Biochemist: Which surface of the target, aspartate kinase, does this minibinder cover? Here are the two starting sequences.

Target: MAGERDLRKLLGSMRPHLDPGRFVYAVVDGGVPEGVRPVVTVAEEEGLTLVVRQEDADAAGLEYSYVAGRITLRVHSALEAVGLTAAVAQALAEAGLSCNVVAGFHHDHLFVPYERAAEAVGLLERLAARYV

Binder, 84 residues: QRYPKIVEMDEDVSVDGDLTVINLDEIFESGNEFDVAIIIDGDELFIYAYNPYGGDQLSLHLSLDADDGEYDAAEQELLDFFNQ

Predicted complex (target, then binder):
């Protein structure tokens, strides 16, 4: 009898972790402002998008409206994360919860509305439990 | 062990089929504040609790068929977490 697929093992062991702190999205015209250490940067036609800790944005006088929690998926394989990302986004979408996914070199990171971040982790734990 | 006293709580509940989601923001007499999500999916219970200022977290998964020992252990983990 064939065993389960590698994706199923990744789902069962994704180990979502809610990282400390609040993260915000800001945009700037030039490069990264001095003294700001973004966790994500995205260059766009409208400017440079920064994802930074809320306290750093406040200290730098950056404007924002969206406040996120960051969830790190602590799985071992970045290549397998493509299938994992789709399953994660679908599970959250079924609960009416959007997420913004950033694939790091080692892990996928999810940015979700801060006020629903605990719920998002719980839903991901529920997803993982289906594959244990 | 004495249950910690909640002095402020915001609650949001949603139900979609067999899935119930309860979101709680709790402030205890100690001054500790926690975000708690309770997810009920059929006979499965998932509890996630997070301290937004300290970064501590607790994740629990129980079945309705769990034995008393499993329930007692989960209750103790919750008490320890909320009394931190």
């Amino acid at each position: 009898m064939a065993g389960e697929r590698d994706l199923r093992k990744l789902l069962g062991s994704m180990r979502p972790h809610l990282d400390p702190g609040r993260f915000v999205y800001a945009v700037v015209d030039g490069g990264v402002p001095e003294g700001v250490r973004p966790v994500v940067t995205v260059a766009e036609e409208e400017g440079l998008t920064l994802v930074v800790r809320q306290e750093d944005a406040d200290a730098a006088g950056l404007e924002y409206s969206y406040v996120a929690g960051r969830i790190t998926l602590r799985v071992h394989s970045a290549l397998e994360a493509v299938g994992l990302t789709a399953a994660v986004a679908q599970a959250l979408a079924e609960a009416g919860l959007s997420c913004n996914v950033v694939a790091g070199f080692h892990h996928d990171h999810l940015f979700v509305p801060y006020e629903r971040a605990a719920e998002a982790v719980g839903l991901l734990e529920r997803l993982a439990a289906r594959y244990v | 062990q004495r249950y910690p006293k909640i002095v402020e709580m915001d609650e949001d509940v949603s139900v979609d089929g067999d899935l119930t989601v309860i979101n709680l923001d709790e402030i205890f007499e100690s001054g500790n504040e926690f975000d708690v999500a309770i997810i009920i999916d059929g006979d499965e219970l998932f509890i996630y609790a997070y301290n937004p200022y300290g970064g501590d977290q607790l994740s629990l998964h129980l079945s309705l068929d769990a034995d008393d020992g499993e329930y007692d252990a989960a209750e103790q983990e919750l008490l320890d977490f909320f009394n931190q």

Structural biologist: It lays a beta sheet over the target's C-terminal helix and a neighbouring strand. The structures and outcomes are all computed rather than measured, with effects on binding inferred from the modelled interfaces.

Along the helix, binder V21, N23 and A37 gather around target E119, binder I39 lies over target G122 and L123, and binder L19, D41 and F46 surround target R126, with D41 forming a salt bridge. At the strand, binder Q57 hydrogen-bonds to target H17 and the backbone of L18.

Biochemist: Let's call the best design at each point the parent sequence. Binder H61, on strand 5, only grazes target A129. True or false: H61→L would outperform the parent sequence.

Structural biologist: False, it is predicted to underperform badly. The candidate cannot be placed on the target with confidence, and the histidine's marginal contact doesn't explain so large an effect.

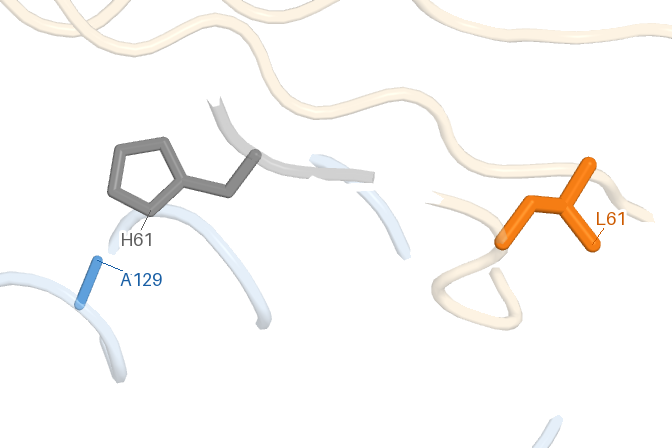
H61→L near target A129, overlaid on the parent pose, with the old side chain gray, the new one orange and the target blue. In every panel, a dashed line is a polar contact in that particular model; a bond that most other predictions lack is treated as absent in the text.

Biochemist: Take N23→Y + Y48→W. Binder N23, on strand 2, hydrogen-bonds to target E119, while Y48, on strand 4, rests against target L18, A118 and V121. Is this a tighter or a looser binder?

Structural biologist: Neither; predicted affinity about matches the parent sequence, which stays. The binder sits differently, with Y23 against target G122 and E125, and W48 against target A118, E119, G122 and L123. The shift may be how it accommodates two larger side chains.

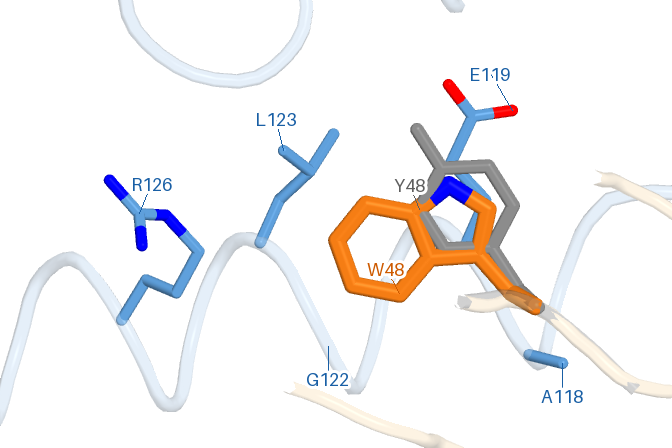
Y48→W with target A118, E119, G122, L123 and R126, the old binder overlaid on the new pose.

Biochemist: Binder L19, on strand 2, leans on target R126. Is L19→V likely to harm binding?

Structural biologist: Yes, it is predicted to be very harmful, and no reliable complex emerges. Arginine offers a hydrocarbon stretch beneath its charged tip, which leucine may reach better than the shorter valine.

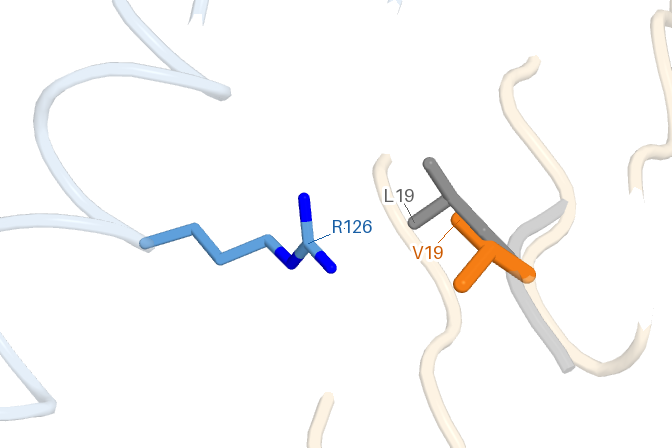
L19→V beside target R126, overlaid on the parent pose.

Biochemist: Return to binder Y48, against target L18, A118 and V121. True or false: Y48→W alone would beat the parent sequence.

Structural biologist: False, it is expected to fall far short, with no dependable binding arrangement. The indole is probably too bulky for the original fit. Its earlier tie came with a second substitution and a different pose.

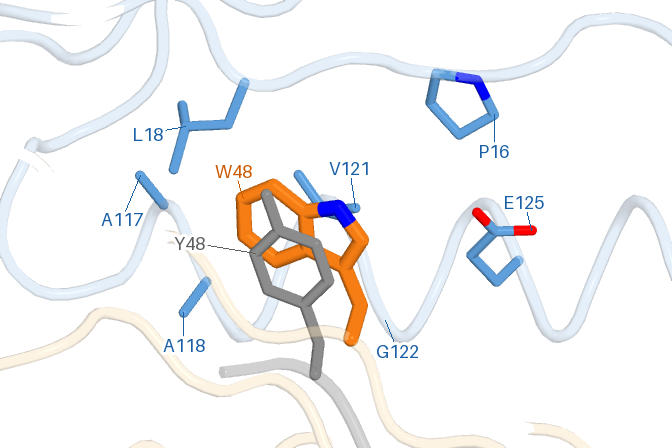
Y48→W overlaid on the parent pose, among target residues including L18, A118 and V121.

Biochemist: Now D35→L + Y48→T. Binder D35, on strand 3, just brushes target A118, and Y48 covers that same nonpolar patch. Tighter or looser than the parent sequence?

Structural biologist: Much tighter in the prediction, and both substitutions carry forward. Binder L35 meets target Y114, while T48 retains target A118 and V121. Binder Q57 trades its hydrogen bond to target H17 for one to the P16 backbone, and binder S59 goes from hydrogen-bonding target E125 to resting against it. Leucine suits an aromatic neighbour, and a compact threonine may let the sheet settle, but neither can be credited separately.

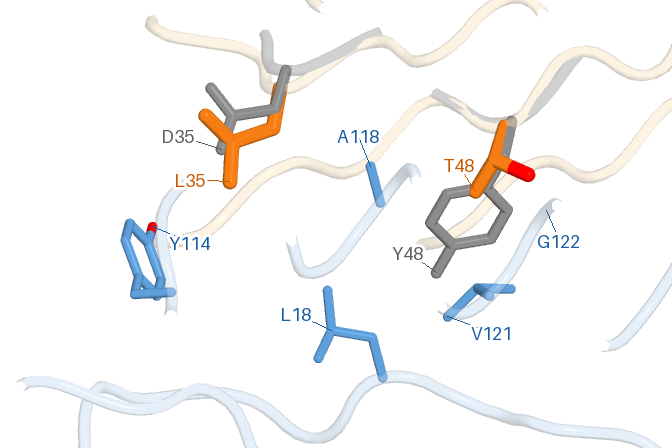
D35→L + Y48→T with target L18, Y114, A118, V121 and G122.

Biochemist: Binder L19 still lies against target R126. Is L19→A likely to be harmful?

Structural biologist: Yes, predicted binding weakens. Alanine hardly reaches the arginine. Binder D16 gains a salt bridge to target R126 and contact with target A95, and binder S59 regains its hydrogen bond, but these apparently cannot replace leucine's packing.

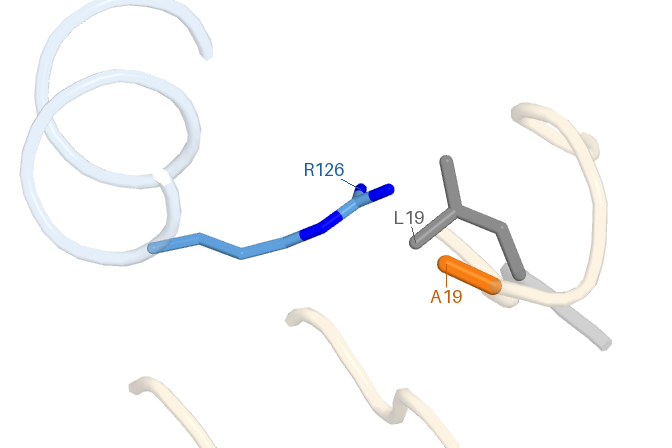
L19→A beside target R126.

Biochemist: Binder A37, on strand 3, sits against target A118 and E119. True or false: A37→K would outperform the parent sequence.

Structural biologist: False, it is predicted to do far worse, and its placement becomes uncertain. Lysine near a glutamate sounds attractive, but the sheet probably approaches the helix too closely here to admit a long, charged side chain.

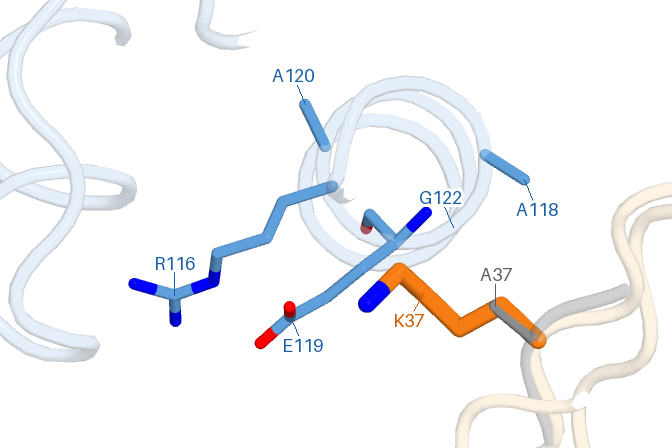
A37→K overlaid on the parent pose, with target residues including A118, E119 and G122.

Biochemist: Binder Y50, on strand 4, contacts target L18 and hydrogen-bonds to the backbone of target D19. Does Y50→L bind more tightly or more loosely?

Structural biologist: More loosely, as modelled. Leucine touches target L18, A117 and A118. Binder P52 gains a backbone hydrogen bond with target G21 and contact with target Y114, and the backbone of binder G55 bonds to target H17. Tyrosine's hydrogen bond is lost, but with those gains the contacts don't readily explain the decline.

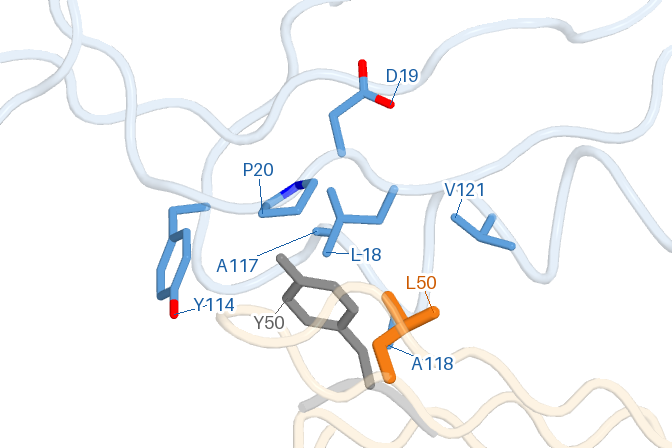
Y50→L among target residues including L18, D19, A117 and A118.

Biochemist: So binder Y50 remains on target L18 and D19. Is Y50→V likely to be harmful?

Structural biologist: No, it is predicted to help, and this candidate becomes the parent sequence. Valine keeps target L18, binder P52 again engages target G21 and Y114, and binder E33 forms a salt bridge with target R22, though binder F46 loses target E125. Leucine also brings the P52 contacts, so the difference may lie in the salt bridge or in valine's preference for strands.

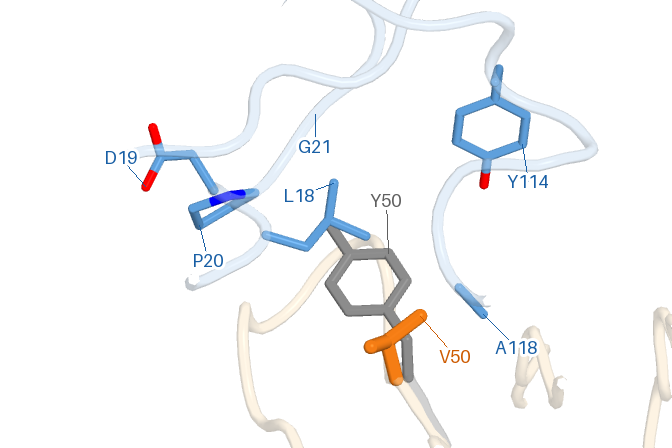
Y50→V with target residues including L18, D19, G21 and Y114.

Biochemist: Binder G54, in a loop, skims target P20. True or false: G54→R would bind better than the parent sequence.

Structural biologist: False, it is expected to bind less well. Arginine makes only the same glancing contact, and the salt bridge from binder E33 to target R22 disappears. The loop may need glycine's backbone freedom.

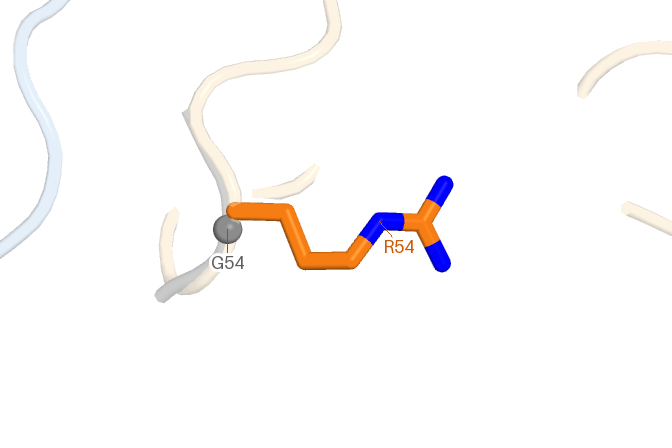
G54→R, with no target residue close enough to be drawn.

Biochemist: Binder D67 is in another loop and has no lasting contact with the target. Is D67→E tighter or looser?

Structural biologist: Neither; computed binding is about the same, so the parent sequence stays. Glutamate doesn't engage the target either, and keeping the same charge away from the interface presumably changes little.

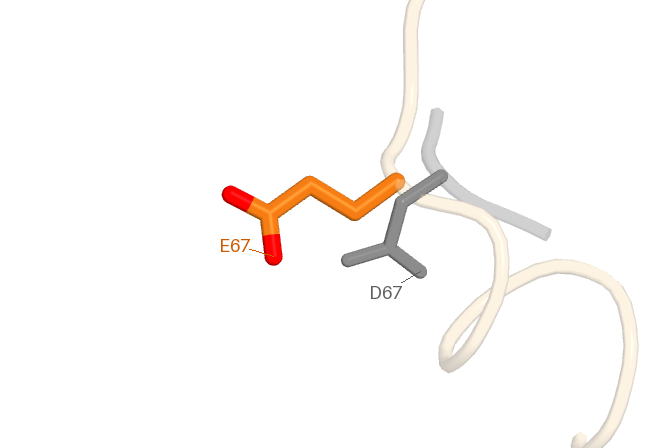
D67→E, with no target residue near enough to show.

Biochemist: Binder L19 contacts target R126, and F46, on strand 4, lies across target R126 and A129. Is L19→D + F46→E likely to be harmful?

Structural biologist: Yes, the predicted damage is severe, leaving no trustworthy complex. Acids could pair with arginine, but binder D41 already does, and more may crowd negative charge together while removing nonpolar cover. The blame can't be divided between the two substitutions.

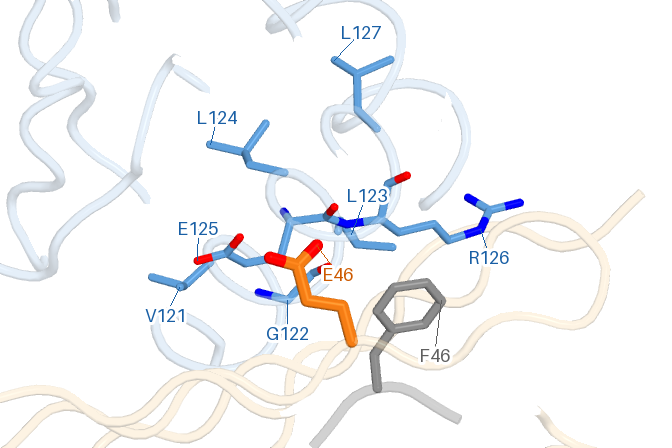
F46→E overlaid on the parent pose, with target residues including G122, E125 and R126.

Biochemist: Binder S59, on strand 5, now both touches and hydrogen-bonds to target E125. True or false: S59→H would outperform the parent sequence.

Structural biologist: False, predicted binding is far poorer. Histidine keeps both interactions, but binder F46 loses target A129. The larger ring might lift the sheet off that end of the helix, although one lost contact is thin evidence for such a drop.

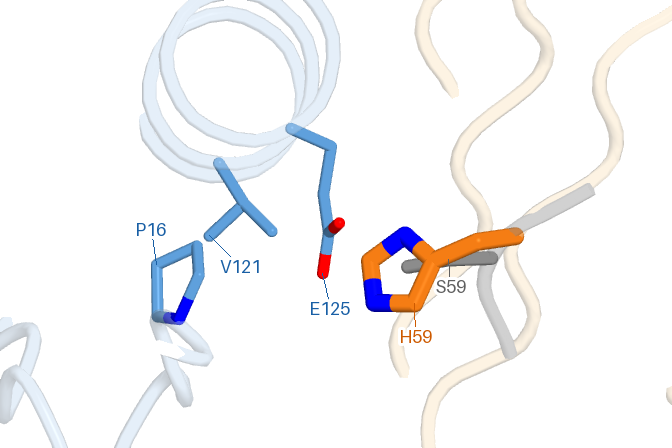
S59→H with target P16, V121 and E125.

Biochemist: Binder N23 hydrogen-bonds to target E119. Relative to the parent sequence, is N23→A tighter or looser?

Structural biologist: Looser, by prediction. Alanine makes no persistent contact with the target. Asparagine's amide can donate a hydrogen bond to the carboxylate and a methyl group cannot, which probably accounts for the loss.

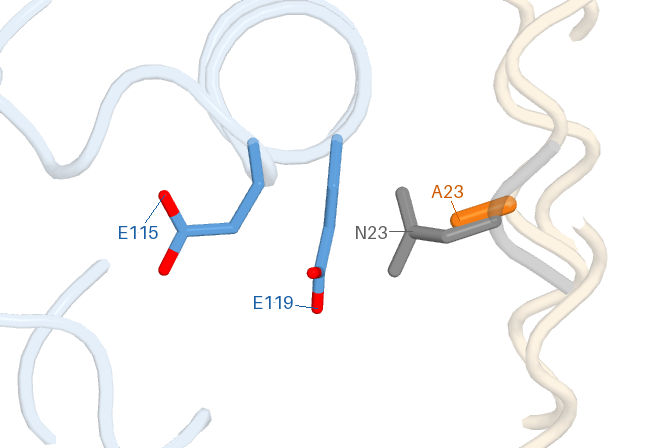
N23→A with target E115 and E119.

Biochemist: Back to binder G54, at the fringe of target P20. Is G54→M likely to hurt?

Structural biologist: Yes, it is expected to weaken binding. Methionine scarcely meets the proline either, so the contacts offer no explanation. With both a charged and a nonpolar replacement falling behind, a backbone preference for glycine looks plausible.

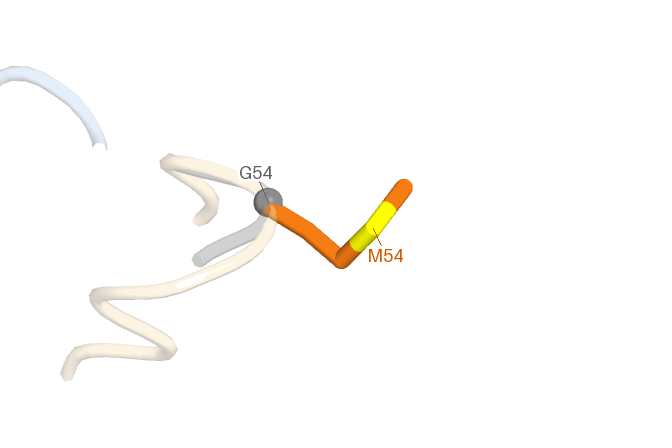
G54→M, with no target residue within drawing distance.

Biochemist: Its loop neighbour, binder Y53, hydrogen-bonds to target R22. True or false: Y53→I would improve on the parent sequence.

Structural biologist: False, it is predicted to underperform. Isoleucine only brushes target P20, G21 and R22. Its side chain cannot hydrogen-bond, and it seems to offer too little packing in exchange.

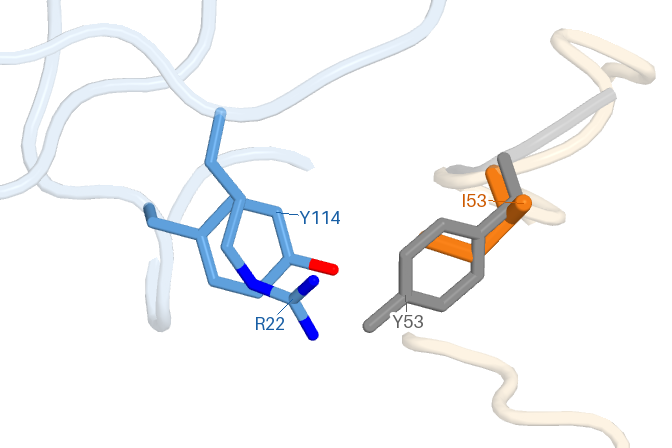
Y53→I with target R22 and Y114.

Biochemist: Binder V50 rests on target L18. Is V50→W a tighter or a looser binder?

Structural biologist: Tighter in the prediction, and it becomes the parent sequence. Tryptophan spans target L18, Y114 and A117, and binder F46 regains target E125. The hydrogen bonds from binder G55 to target H17 and from binder S59 to target E125 are lost. The broad indole may outweigh that by bridging the target's strand, loop and helix.

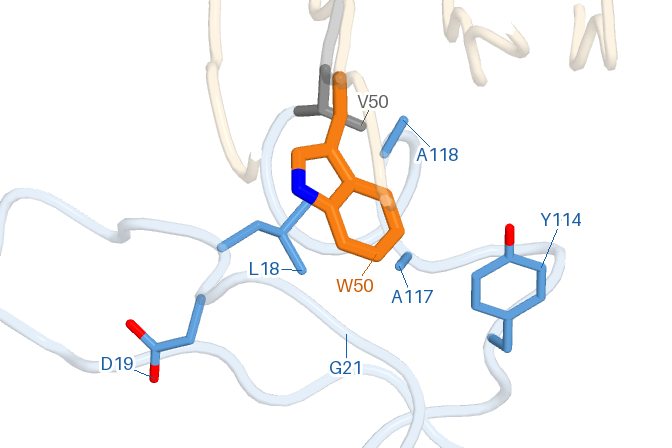
V50→W among target residues including L18, Y114 and A117.

Biochemist: With binder W50 across target L18, Y114 and A117, is W50→F likely to be harmful?

Structural biologist: Yes, the predicted loss is large. Phenylalanine contacts target L18 and D19 but gives up Y114 and A117, suggesting that a single ring cannot span the patch. Size alone isn't the rule, though, since valine beats tyrosine here and leucine doesn't.

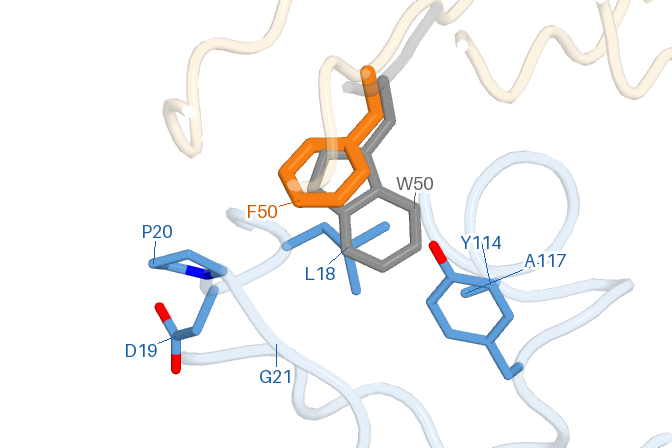
W50→F with target residues including L18, D19, Y114 and A117.

Biochemist: Which candidate is best overall?

Structural biologist: The one carrying D35→L + Y48→T + Y50→W. It is predicted to bind far better than the starting sequence, and its interface is modelled with confidence.

Its sequence is: QRYPKIVEMDEDVSVDGDLTVINLDEIFESGNEFLVAIIIDGDELFITAWNPYGGDQLSLHLSLDADDGEYDAAEQELLDFFNQ

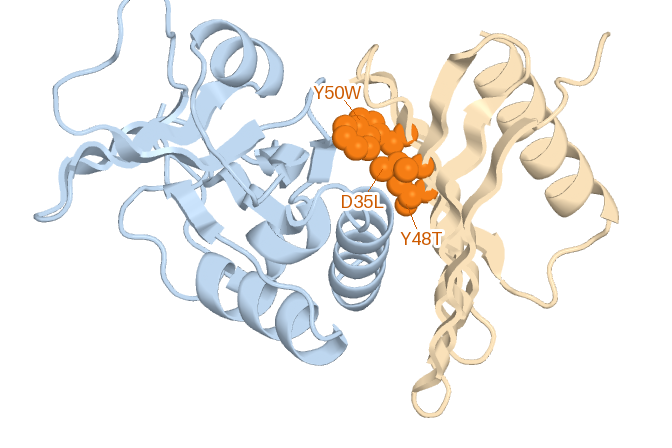
The whole final complex, with the target pale blue, the binder pale orange and the side chains from D35→L + Y48→T + Y50→W as orange spheres.

Biochemist: What does this target want from a binder, then?

Structural biologist: The predictions favor a sheet that fits closely against the helix, with compact side chains at binder A37, T48 and S59, and I39 over target G122 and L123. They favor nonpolar cover for target R126 from binder L19 and F46, beside the D41 salt bridge. Bulk pays at binder position 50, where tryptophan reaches target L18, Y114 and A117. Binder L35 also meets Y114, though its benefit is seen only together with T48.

Around that core, the favored design keeps polar partners: binder N23 for target E119, binder E33 for target R22, and binder Q57 for the backbone of target P16 and L18. The binder's loop bonds to target G21 through the P52 backbone and does better with Y53 and G54 retained.

The predictions argue against shortening binder L19, putting acids at both 19 and 46, or introducing lysine at 37, tryptophan at 48 or histidine at 59. They also disfavor leucine or phenylalanine at 50, and leucine in place of H61, however little that histidine touches the target.